A tryptophan sits in the middle of this site, on a strand of the target, flanked by serines and a threonine on one side and the other, with a proline and an alanine from a helix close by. The target is a WD40 repeat domain-containing protein from the FCB group of bacteria. The binder is a minibinder of 75 residues. All structures and binding effects here come from computation; nothing has been measured at the bench.

Target sequence: MLDLGVDTLRAVPGSNRFRIRDLATGNRHVWAATNKGLFRCASDDITWEPVKDHPAAEQSILAVDATGDTTWALTTTPPRLLVSSHPDSSWTVIDLPEAAGSTRARISAAGARAWVGTDFGIVRVNTRSGKSTTLNSIDGLLDDAVQAIRLDGDIVWVGTRAGASIYRWVDDFRDPGD

Starting binder sequence: LKRKINFEFPNVDPSEKVTVIFKKTKDGKWTPILKYGKRSKWGPPLINREELEEFRKKAEEEMKKQGIEIEVIER

Structure prediction before any mutation:
């Protein structure tokens, strides 16, 4: 009898039916940003399911993040940030025109704040108010095309082809002020 | 007996315009969308006209409590 449970790469069944652009691990699901919408896979059955009955989540998804029971996703056309802690019930949707035309994106988010790295810089979003601001090379970013972004408490780490930047933000528990 | 529509209405600034959109889905249901400023909230599909009217009335009531008259659009 052969045990193949460790040290082995295994394909997730059915995952080759779409292009996966990003993955995020939440409490109950692994989330996939795909060209055919937002999908999730429960850790215990390894089956991809679409986010059902919520058309905003059926659009092409460029990026996804998940912390606990909250999921964030960025659509492509038009660019919208989707946020939900109850994905089967409702989704908050924030128009994000600053991301229009970006071919890649990454989200790092917690609470009411989302940091979206795009080809055109960073979009800082307050998901409670829907307000957003952009930071780019004019503001000191080393290159506009953000390739990596990671929220670490009150610091955001940003990676570009030209190096890394940090941004200490002061309005984590309030509206951005900018 | 009607099923419960699970949708929490947000607090909205009285200066903002609020639009309720019922967007028809491919399978003949309606997605209710509350649009306010740069945000919207998309709820679960409504399965018939009775649920659509119930959502409309509830939205009107909740927004009126906040001093807001709503605009309603069916698409």
């Amino acid at each position: 009898m052969l045990d193949l449970g460790v040290d082995t790469l295994r394909a997730v069944p059915g995952s080759n039916r779409f292009r996966i652009r990003d993955l995020a691990t939440g409490n109950r699901h692994v989330w996939a940003a795909t060209n055919k919408g937002l999908f999730r896979c429960a850790s215990d059955d390894i089956t991809w399911e679409p986010v059902k009955d919520h058309p905003a989540a059926e659009q092409s998804i460029l990026a996804v993040d998940a912390t606990g029971d909250t999921t964030w996703a960025l659509t492509t056309t038009p660019p919208r940030l989707l946020v939900s802690s109850h994905p089967d019930s409702s989704w908050t949707v924030i128009d994000l025109p600053e991301a229009a035309g970006s071919t890649r994106a990454r989200i790092s988010a917690a609470g009411a704040r989302a940091w979206v790295g795009t080809d055109f810089g960073i979009v800082r979003v307050n998901t409670r108010s829907g307000k957003s601001t952009t930071l780019n090379s004019i503001d000191g970013l080393l290159d506009d095309a953000v390739q990596a972004i990671r929220l670490d408490g009150d610091i955001v780490w940003v990676g570009t082809r030209a190096g890394a930047s940090i941004y200490r933000w002061v309005d984590d528990f309030r509206d951005p002020g900018d | 007996l009607k099923r419960k529509i699970n949708f929490e209405f947000p607090n909205v600034d009285p200066s903002e315009k609020v639009t309720v959109i019922f967007k028809k889905t491919k399978d003949g249901k309606w997605t209710p969308i509350l649009k306010y400023g740069k945000r919207s909230k998309w709820g679960p599909p409504l399965i018939n006209r009775e649920e659509l009217e119930e959502f409309r009335k509830k939205a009107e009531e909740e927004m009126k409590k906040q001093g807001i008259e709503i605009e309603v659009i069916e698409r």

In the starting model, the binder's third strand runs beside the target strand that holds Trp91. Binder Ser40 and Trp42 pair through their backbones with target Val93 and Trp91. The Trp42 side chain rests on target Pro55, Ala56 and Val93, and Arg39 reaches target Arg128, Ser129 and Gly130. Asn6 meets target Ser89, Thr31 meets Pro55, Lys41 lies on Ser90, and Pro45 touches Asp53. This is the first parent sequence.

When glycine in place of Arg39, valine in place of Ser40 and serine in place of Pro45 are introduced into the parent sequence, binding to the target is predicted to weaken greatly. Arg39 starts with side-chain hydrogen bonds to the backbone of target Arg128 and Ser129. Glycine has no side chain to make them, which probably hurts. The model cannot place the variant reliably, so the shares of Val40 and Ser45 stay unknown. The parent sequence stands.

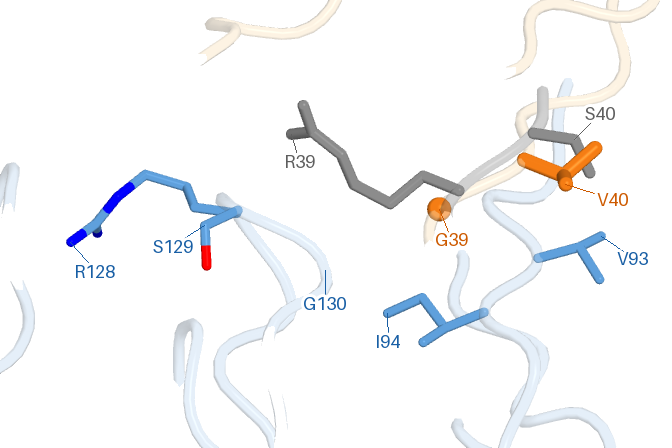
Glycine in place of Arg39 and valine in place of Ser40, with the old side chains in gray, the new in orange, and target residues Val93, Ile94, Arg128, Ser129 and Gly130 in blue. The close-ups each come from a single predicted structure, whose polar contacts are dashed; the discussion ignores those that don't recur across predictions.

It would seem that glycine in place of Ser40, arginine in place of Lys41 and phenylalanine in place of Gly43 leave predicted affinity for the target lower. Lys41 lies against target Ser90, and Gly43, in the loop after the strand, only grazes Asp53, His54, Ser89 and Ser90. Arginine keeps the positive charge at 41, so charge is an unlikely culprit there; the bulk of phenylalanine at 43 may be harder to fit. With no dependable pose, that remains a guess, and the parent sequence is kept.

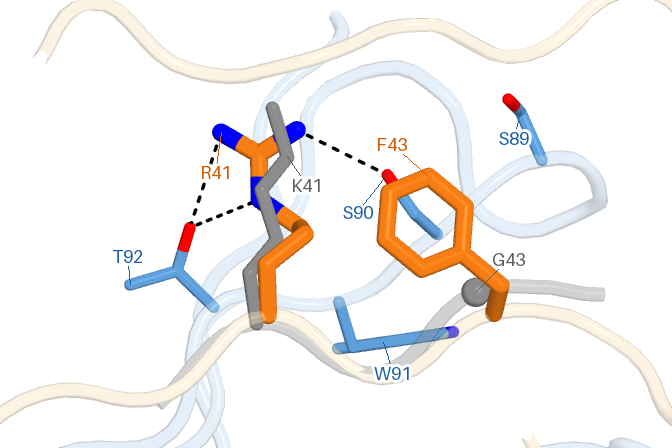
Arginine in place of Lys41 and phenylalanine in place of Gly43, near target residues Ser89, Ser90, Trp91 and Thr92.

The mutations leucine in place of Lys38, histidine in place of Arg39 and tyrosine in place of Trp42 are predicted to compromise affinity for the target severely. Lys38, just before the strand, has only loose contact with the target, whereas Arg39 and Trp42 are both well engaged. Histidine is shorter than arginine and may not reach the backbone of target Arg128 and Ser129. Tyrosine keeps an aromatic ring at 42, yet that does not rescue the combination. The new contacts cannot be read with confidence, and the parent sequence carries on.

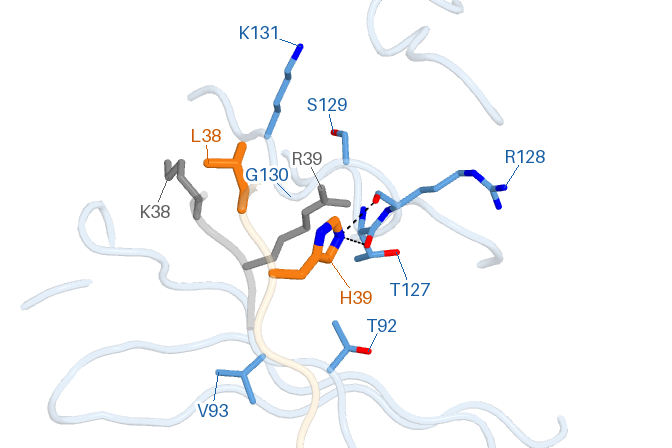
Leucine in place of Lys38 and histidine in place of Arg39, near target residues Thr92, Val93, Thr127, Arg128, Ser129, Gly130 and Lys131.

The variant with arginine in place of Lys41, arginine in place of Trp42 and tyrosine in place of Pro44 looks, by prediction, like a much worse binder than the parent sequence. Trp42 covers target Pro55, Ala56 and Val93, a largely nonpolar patch. A charged arginine is probably a poor substitute there. Pro44 makes only slight contact with target His54 and Ser89, and what tyrosine does in its place is unclear because the modelled placement is uncertain. The parent sequence is unchanged.

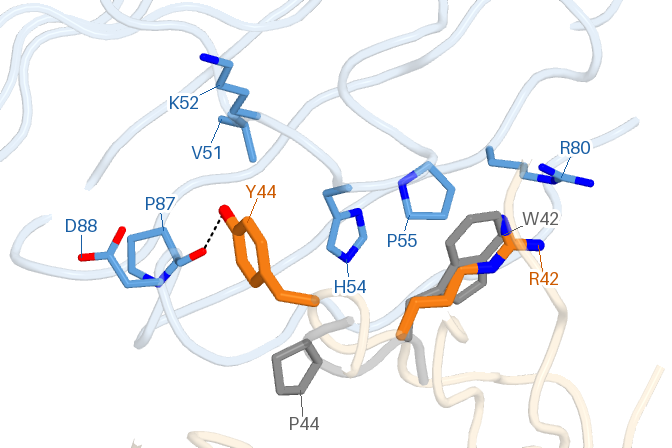
Arginine in place of Trp42 and tyrosine in place of Pro44, near target residues Val51, Lys52, His54, Pro55, Arg80, Pro87 and Asp88.

When tyrosine in place of Lys38 and histidine in place of Lys41 are introduced into the parent sequence, binding to the target is predicted to stay essentially unchanged. This pose is readable. Tyr38 now lies on target Gly130 and Lys131, and His41 hydrogen-bonds to Ser90 and Thr92 while also touching Trp91. Binder Glu8 gains contact with target His86 and a backbone hydrogen bond to Ser89, and Arg39 picks up Thr92. The contacts do not explain why so many additions bring no predicted gain. The variant is not carried forward.

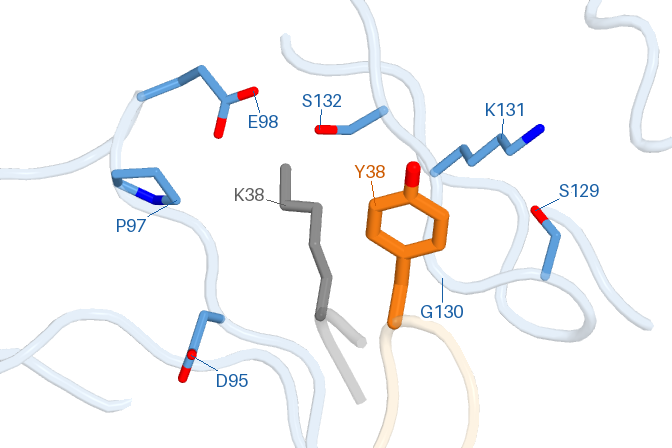
Tyrosine in place of Lys38, near target residues Asp95, Pro97, Glu98, Ser129, Gly130, Lys131 and Ser132.

It would seem that histidine in place of Arg39, methionine in place of Ser40 and alanine in place of Trp42 leave predicted affinity for the target far lower. Alanine is much smaller than tryptophan and probably leaves target Pro55 and Ala56 poorly covered. Ser40 pairs with target Val93 through its backbone, so its contact alone does not say what methionine changes. The three effects cannot be separated, and the parent sequence remains.

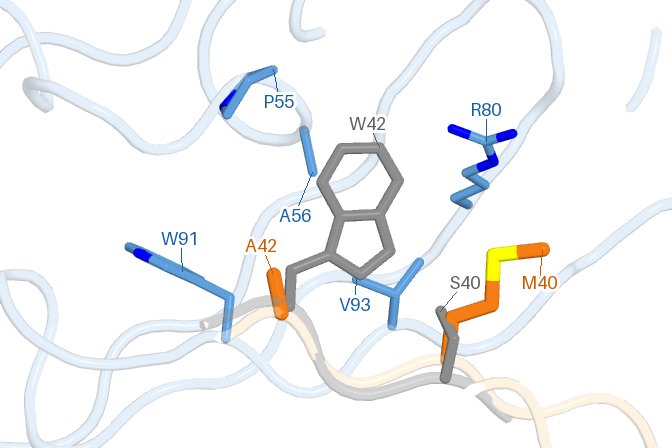
Methionine in place of Ser40 and alanine in place of Trp42, with the variant laid onto the earlier design's pose, near target residues Pro55, Ala56, Arg80, Trp91 and Val93.

The mutations arginine in place of Lys38, glutamine in place of Arg39 and arginine in place of Gly43 are predicted to compromise affinity for the target badly. Glutamine is polar and can still hydrogen-bond, but it is shorter than arginine and uncharged, so it may not replace Arg39's hold on target Arg128 and Ser129. Arg38 keeps the charge of the lysine it replaces. Arg43 puts a long side chain where there was none, with an effect the uncertain model cannot show. The parent sequence stays in place.

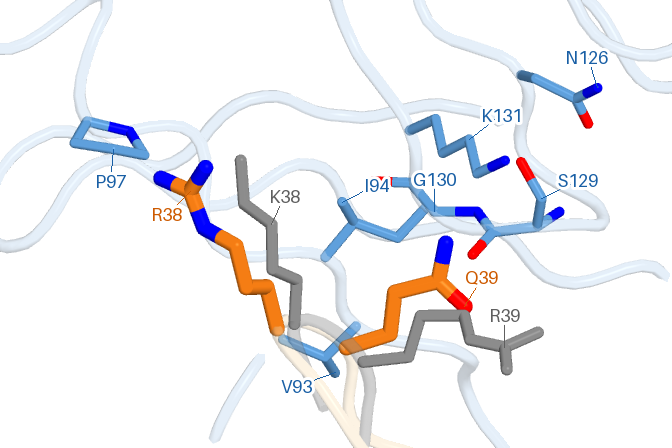
Arginine in place of Lys38 and glutamine in place of Arg39, with the variant laid onto the earlier design's pose, near target residues Val93, Ile94, Pro97, Asn126, Ser129, Gly130 and Lys131.

The variant with methionine in place of Lys38 and tyrosine in place of Arg39 looks, by prediction, like a much worse binder than the parent sequence. Tyrosine is large and can hydrogen-bond, but it lacks arginine's positive charge and flexible reach, which may be what target Arg128, Ser129 and Gly130 call for. Methionine at 38 also gives up a charge at the edge of the site. Neither can be blamed alone, and the model offers no trustworthy pose. The parent sequence holds.

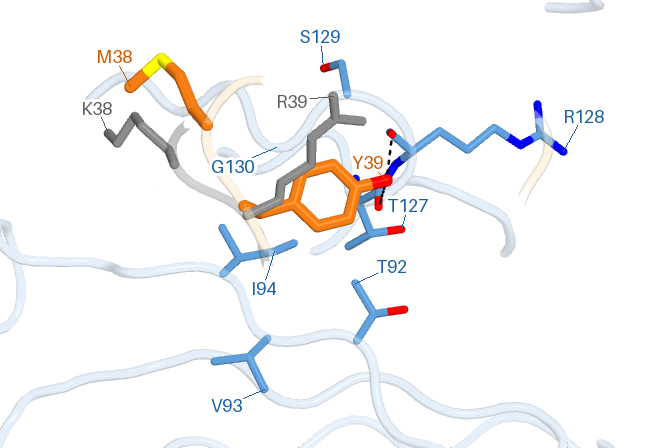
Methionine in place of Lys38 and tyrosine in place of Arg39, near target residues Thr92, Val93, Ile94, Thr127, Arg128, Ser129 and Gly130.

When arginine in place of Lys38 and tyrosine in place of Pro45 are introduced into the parent sequence, binding to the target is predicted to improve greatly. Arg38 settles on target Gly130 and Lys131. Pro45 had touched only Asp53; Tyr45 pairs with Asp53 through the backbone, hydrogen-bonds to Glu58 and also covers Pro55. Arg39 gains contact with Thr92, and Trp42 gains a backbone hydrogen bond to His54. Tyrosine's ring and polar group may suit this mixed patch, though the two mutations are not tested apart. Both are carried forward in a new parent sequence.

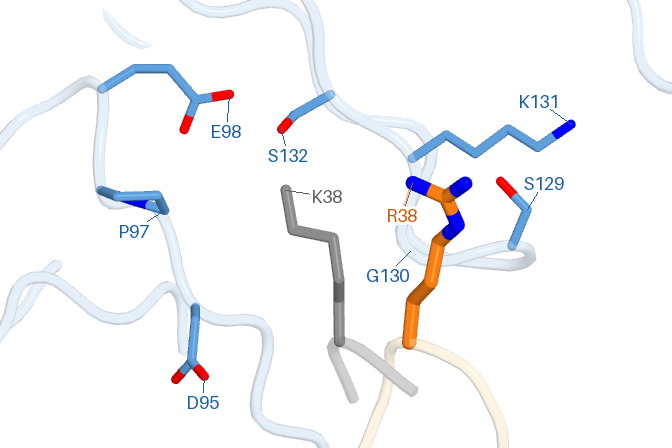
Arginine in place of Lys38, near target residues Asp95, Pro97, Glu98, Ser129, Gly130, Lys131 and Ser132.

It would seem that glutamate in place of Phe7, isoleucine in place of Arg39 and alanine in place of Ser40 leave predicted affinity for the target far lower. Phe7, in an early loop, lies on target Ser90 and hydrogen-bonds to Ser89 through its backbone. Isoleucine cannot make the side-chain hydrogen bond that Arg39 gives to the backbone of target Arg128, a likely part of the loss. The pose is too uncertain to apportion the rest. The parent sequence, with Arg38 and Tyr45, is retained.

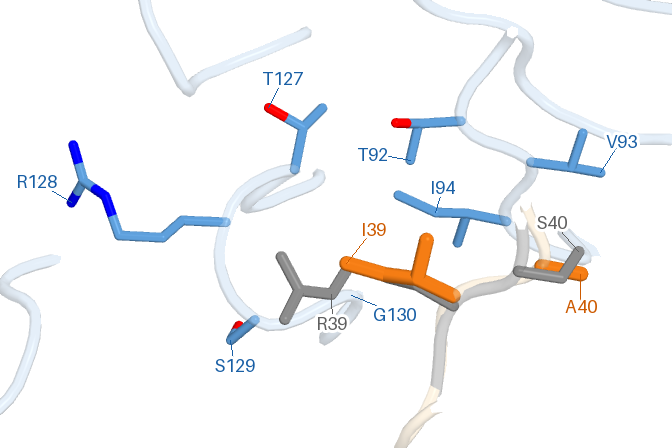
Isoleucine in place of Arg39 and alanine in place of Ser40, with the variant laid onto the earlier design's pose, near target residues Thr92, Val93, Ile94, Thr127, Arg128, Ser129 and Gly130.

The mutations methionine in place of Arg39 and valine in place of Ile70 are predicted to compromise affinity for the target severely. Here the pose can be read. Met39 still touches target Ile94, Arg128, Ser129 and Gly130, but the hydrogen bond to Arg128 and the contact with Thr92 are gone. Position 70 has no steady contact with the target before or after, so the lost polar contact at 39 is the likelier reason. The binder also shifts: Arg38 turns from Lys131 to Asp95, while Asn6 and Thr31 lose their contacts. The parent sequence is kept.

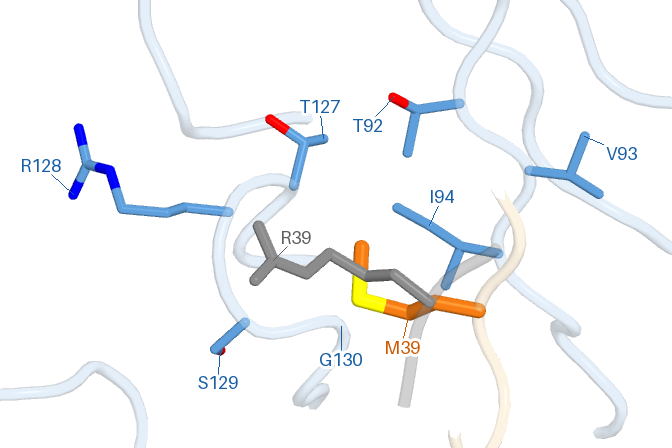
Methionine in place of Arg39, near target residues Thr92, Val93, Ile94, Thr127, Arg128, Ser129 and Gly130.

The variant with aspartate in place of Asn6 and aspartate in place of Pro44 looks, by prediction, like a much worse binder than the parent sequence. Asn6 rests on target Ser89 and Pro44 on His54. The mutations add two negative charges to a neighborhood where the target already has Asp53 and Asp88, and repulsion may contribute. No reliable pose confirms this, and the two positions cannot be judged separately. The parent sequence goes on as before.

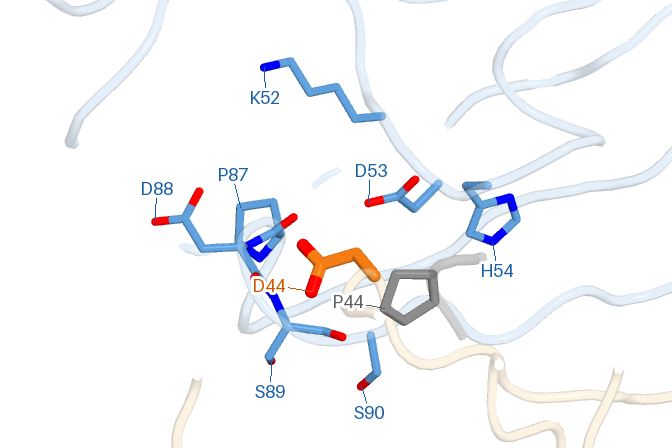
Aspartate in place of Pro44, near target residues Lys52, Asp53, His54, Pro87, Asp88, Ser89 and Ser90.

When lysine in place of Asn11, glutamine in place of Lys41 and lysine in place of Glu61 are introduced into the parent sequence, binding to the target is predicted to improve. Gln41 hydrogen-bonds to target Ser90 and Thr92 and touches Trp91 as well, where Lys41 had only lain on Ser90. A neutral polar side chain plausibly suits these hydroxyl-bearing neighbors. Still, His41 made similar contacts earlier without a predicted gain, and Lys11 and Lys61, which have no steady contact with the target, may matter in ways the contacts do not show. All three mutations join the parent sequence.

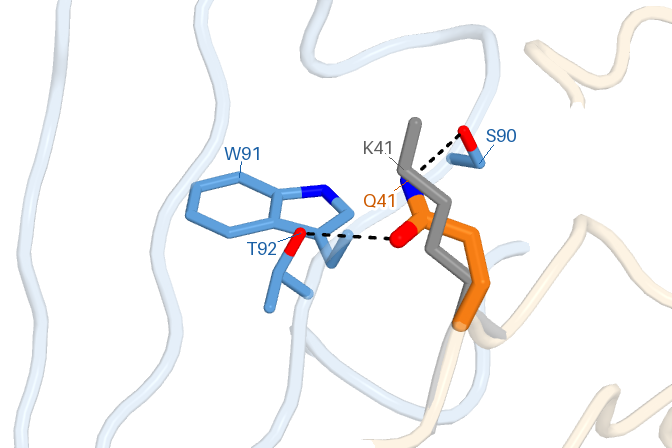
Glutamine in place of Lys41, near target residues Ser90, Trp91 and Thr92.

It would seem that lysine in place of Arg38, isoleucine in place of Trp42 and lysine in place of Tyr45 leave predicted affinity for the target far lower. Trp42 covers target Pro55, Ala56, Arg80 and Val93; isoleucine is nonpolar too, but smaller and without a ring. Lys45 brings a positive charge near target Asp53 and Glu58, yet it gives up the aromatic ring of Tyr45. Loss of aromatic surface is a reasonable suspicion, not a proven cause, since the pose is unclear. The parent sequence remains.

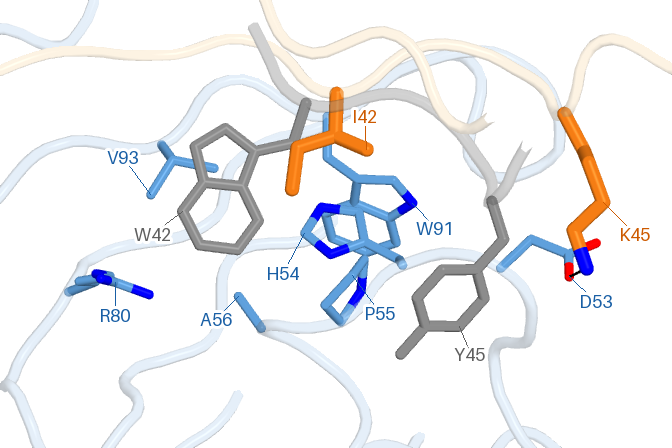
Isoleucine in place of Trp42 and lysine in place of Tyr45, near target residues Asp53, His54, Pro55, Ala56, Arg80, Trp91 and Val93.

The mutations methionine in place of Arg39 and valine in place of Ile70, now tried alongside Gln41, are predicted to compromise affinity for the target severely. Met39 again keeps contact with target Ile94, Arg128, Ser129 and Gly130 but loses Thr92 and the hydrogen bond to the backbone of Arg128. Glu8 also loses its hydrogen bond to target His86. Position 70 still has no steady contact, so the missing polar group at 39 is again the likelier reason. The parent sequence is not replaced.

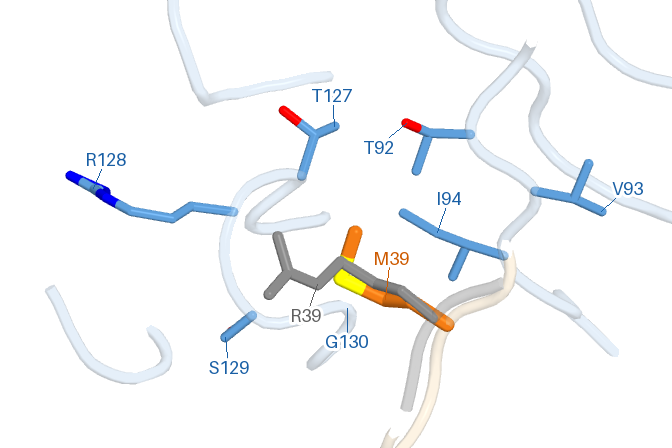
Methionine in place of Arg39 in the parent that carries Gln41, near target residues Thr92, Val93, Ile94, Thr127, Arg128, Ser129 and Gly130.

The variant with asparagine in place of Glu8 and glutamine in place of Gly43 looks, by prediction, like a much worse binder than the parent sequence. Glu8 hydrogen-bonds to target His86 through its side chain and to Ser89 and Ser90 through its backbone. Asparagine is shorter and uncharged, so it may serve His86 less well. Gln43 adds a side chain in a loop that passes close to His54, Pro55, Ser89 and Ser90. The model is not sure of the pose, and neither mutation can be singled out. The parent sequence stands.

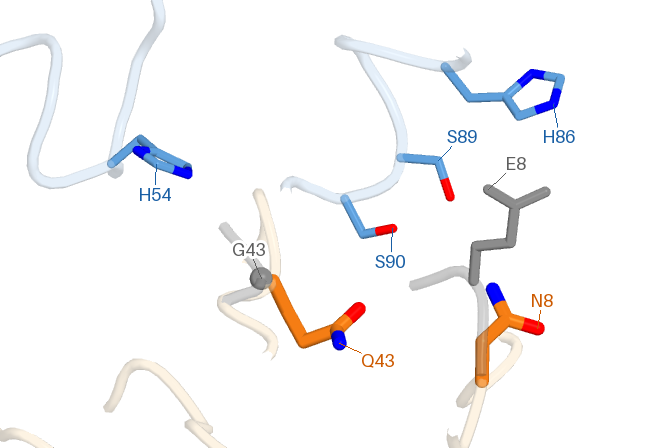
Asparagine in place of Glu8 and glutamine in place of Gly43, near target residues His54, His86, Ser89 and Ser90.

The best sequence of the series is therefore the one carrying Lys11, Arg38, Gln41, Tyr45 and Lys61. It is predicted to bind far better than the starting design, with a confidently modelled interface.

Final binder sequence: LKRKINFEFPKVDPSEKVTVIFKKTKDGKWTPILKYGRRSQWGPYLINREELEEFRKKAEKEMKKQGIEIEVIER

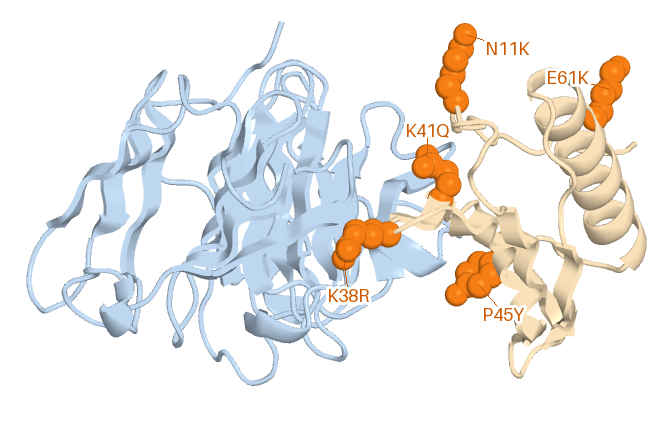
The whole final complex, with the target in pale blue, the binder in pale orange, and the side chains that differ from the start as orange spheres.

What this target wants, as far as the predictions go, is a binder strand laid beside the strand holding target Trp91, with anchors at both ends. At one end, the predictions favor arginine at binder position 39, for its long, charged side chain and its hydrogen bond to the backbone of target Arg128. Every variant that replaces it, with glycine, histidine, glutamine, tyrosine, isoleucine or methionine, is predicted to be far worse. Other mutations always came along, but the methionine pair, whose partner lies away from the target, makes the clearest case.

At the other end, the predictions favor a broad aromatic at position 42 over target Pro55 and Ala56. Tyrosine, arginine, alanine and isoleucine all appear there in much weaker variants, though never alone. Tyrosine at 45, reaching target Asp53, Pro55 and Glu58, belongs to the largest predicted gain, shared with Arg38. Serine and lysine at 45 appear only in much weaker combinations.

Between the anchors, a neutral polar side chain such as glutamine at 41 fits target Ser90 and Thr92, with its share of the gain unproven. Position 38 seems more tolerant: arginine and tyrosine both lie on target Gly130 and Lys131. In the loops, the safer course is to keep Glu8 facing target His86, leave Gly43 without a side chain, and avoid acidic residues at 6 and 44. Those last lessons rest on combined mutations, so they are cautions rather than rules.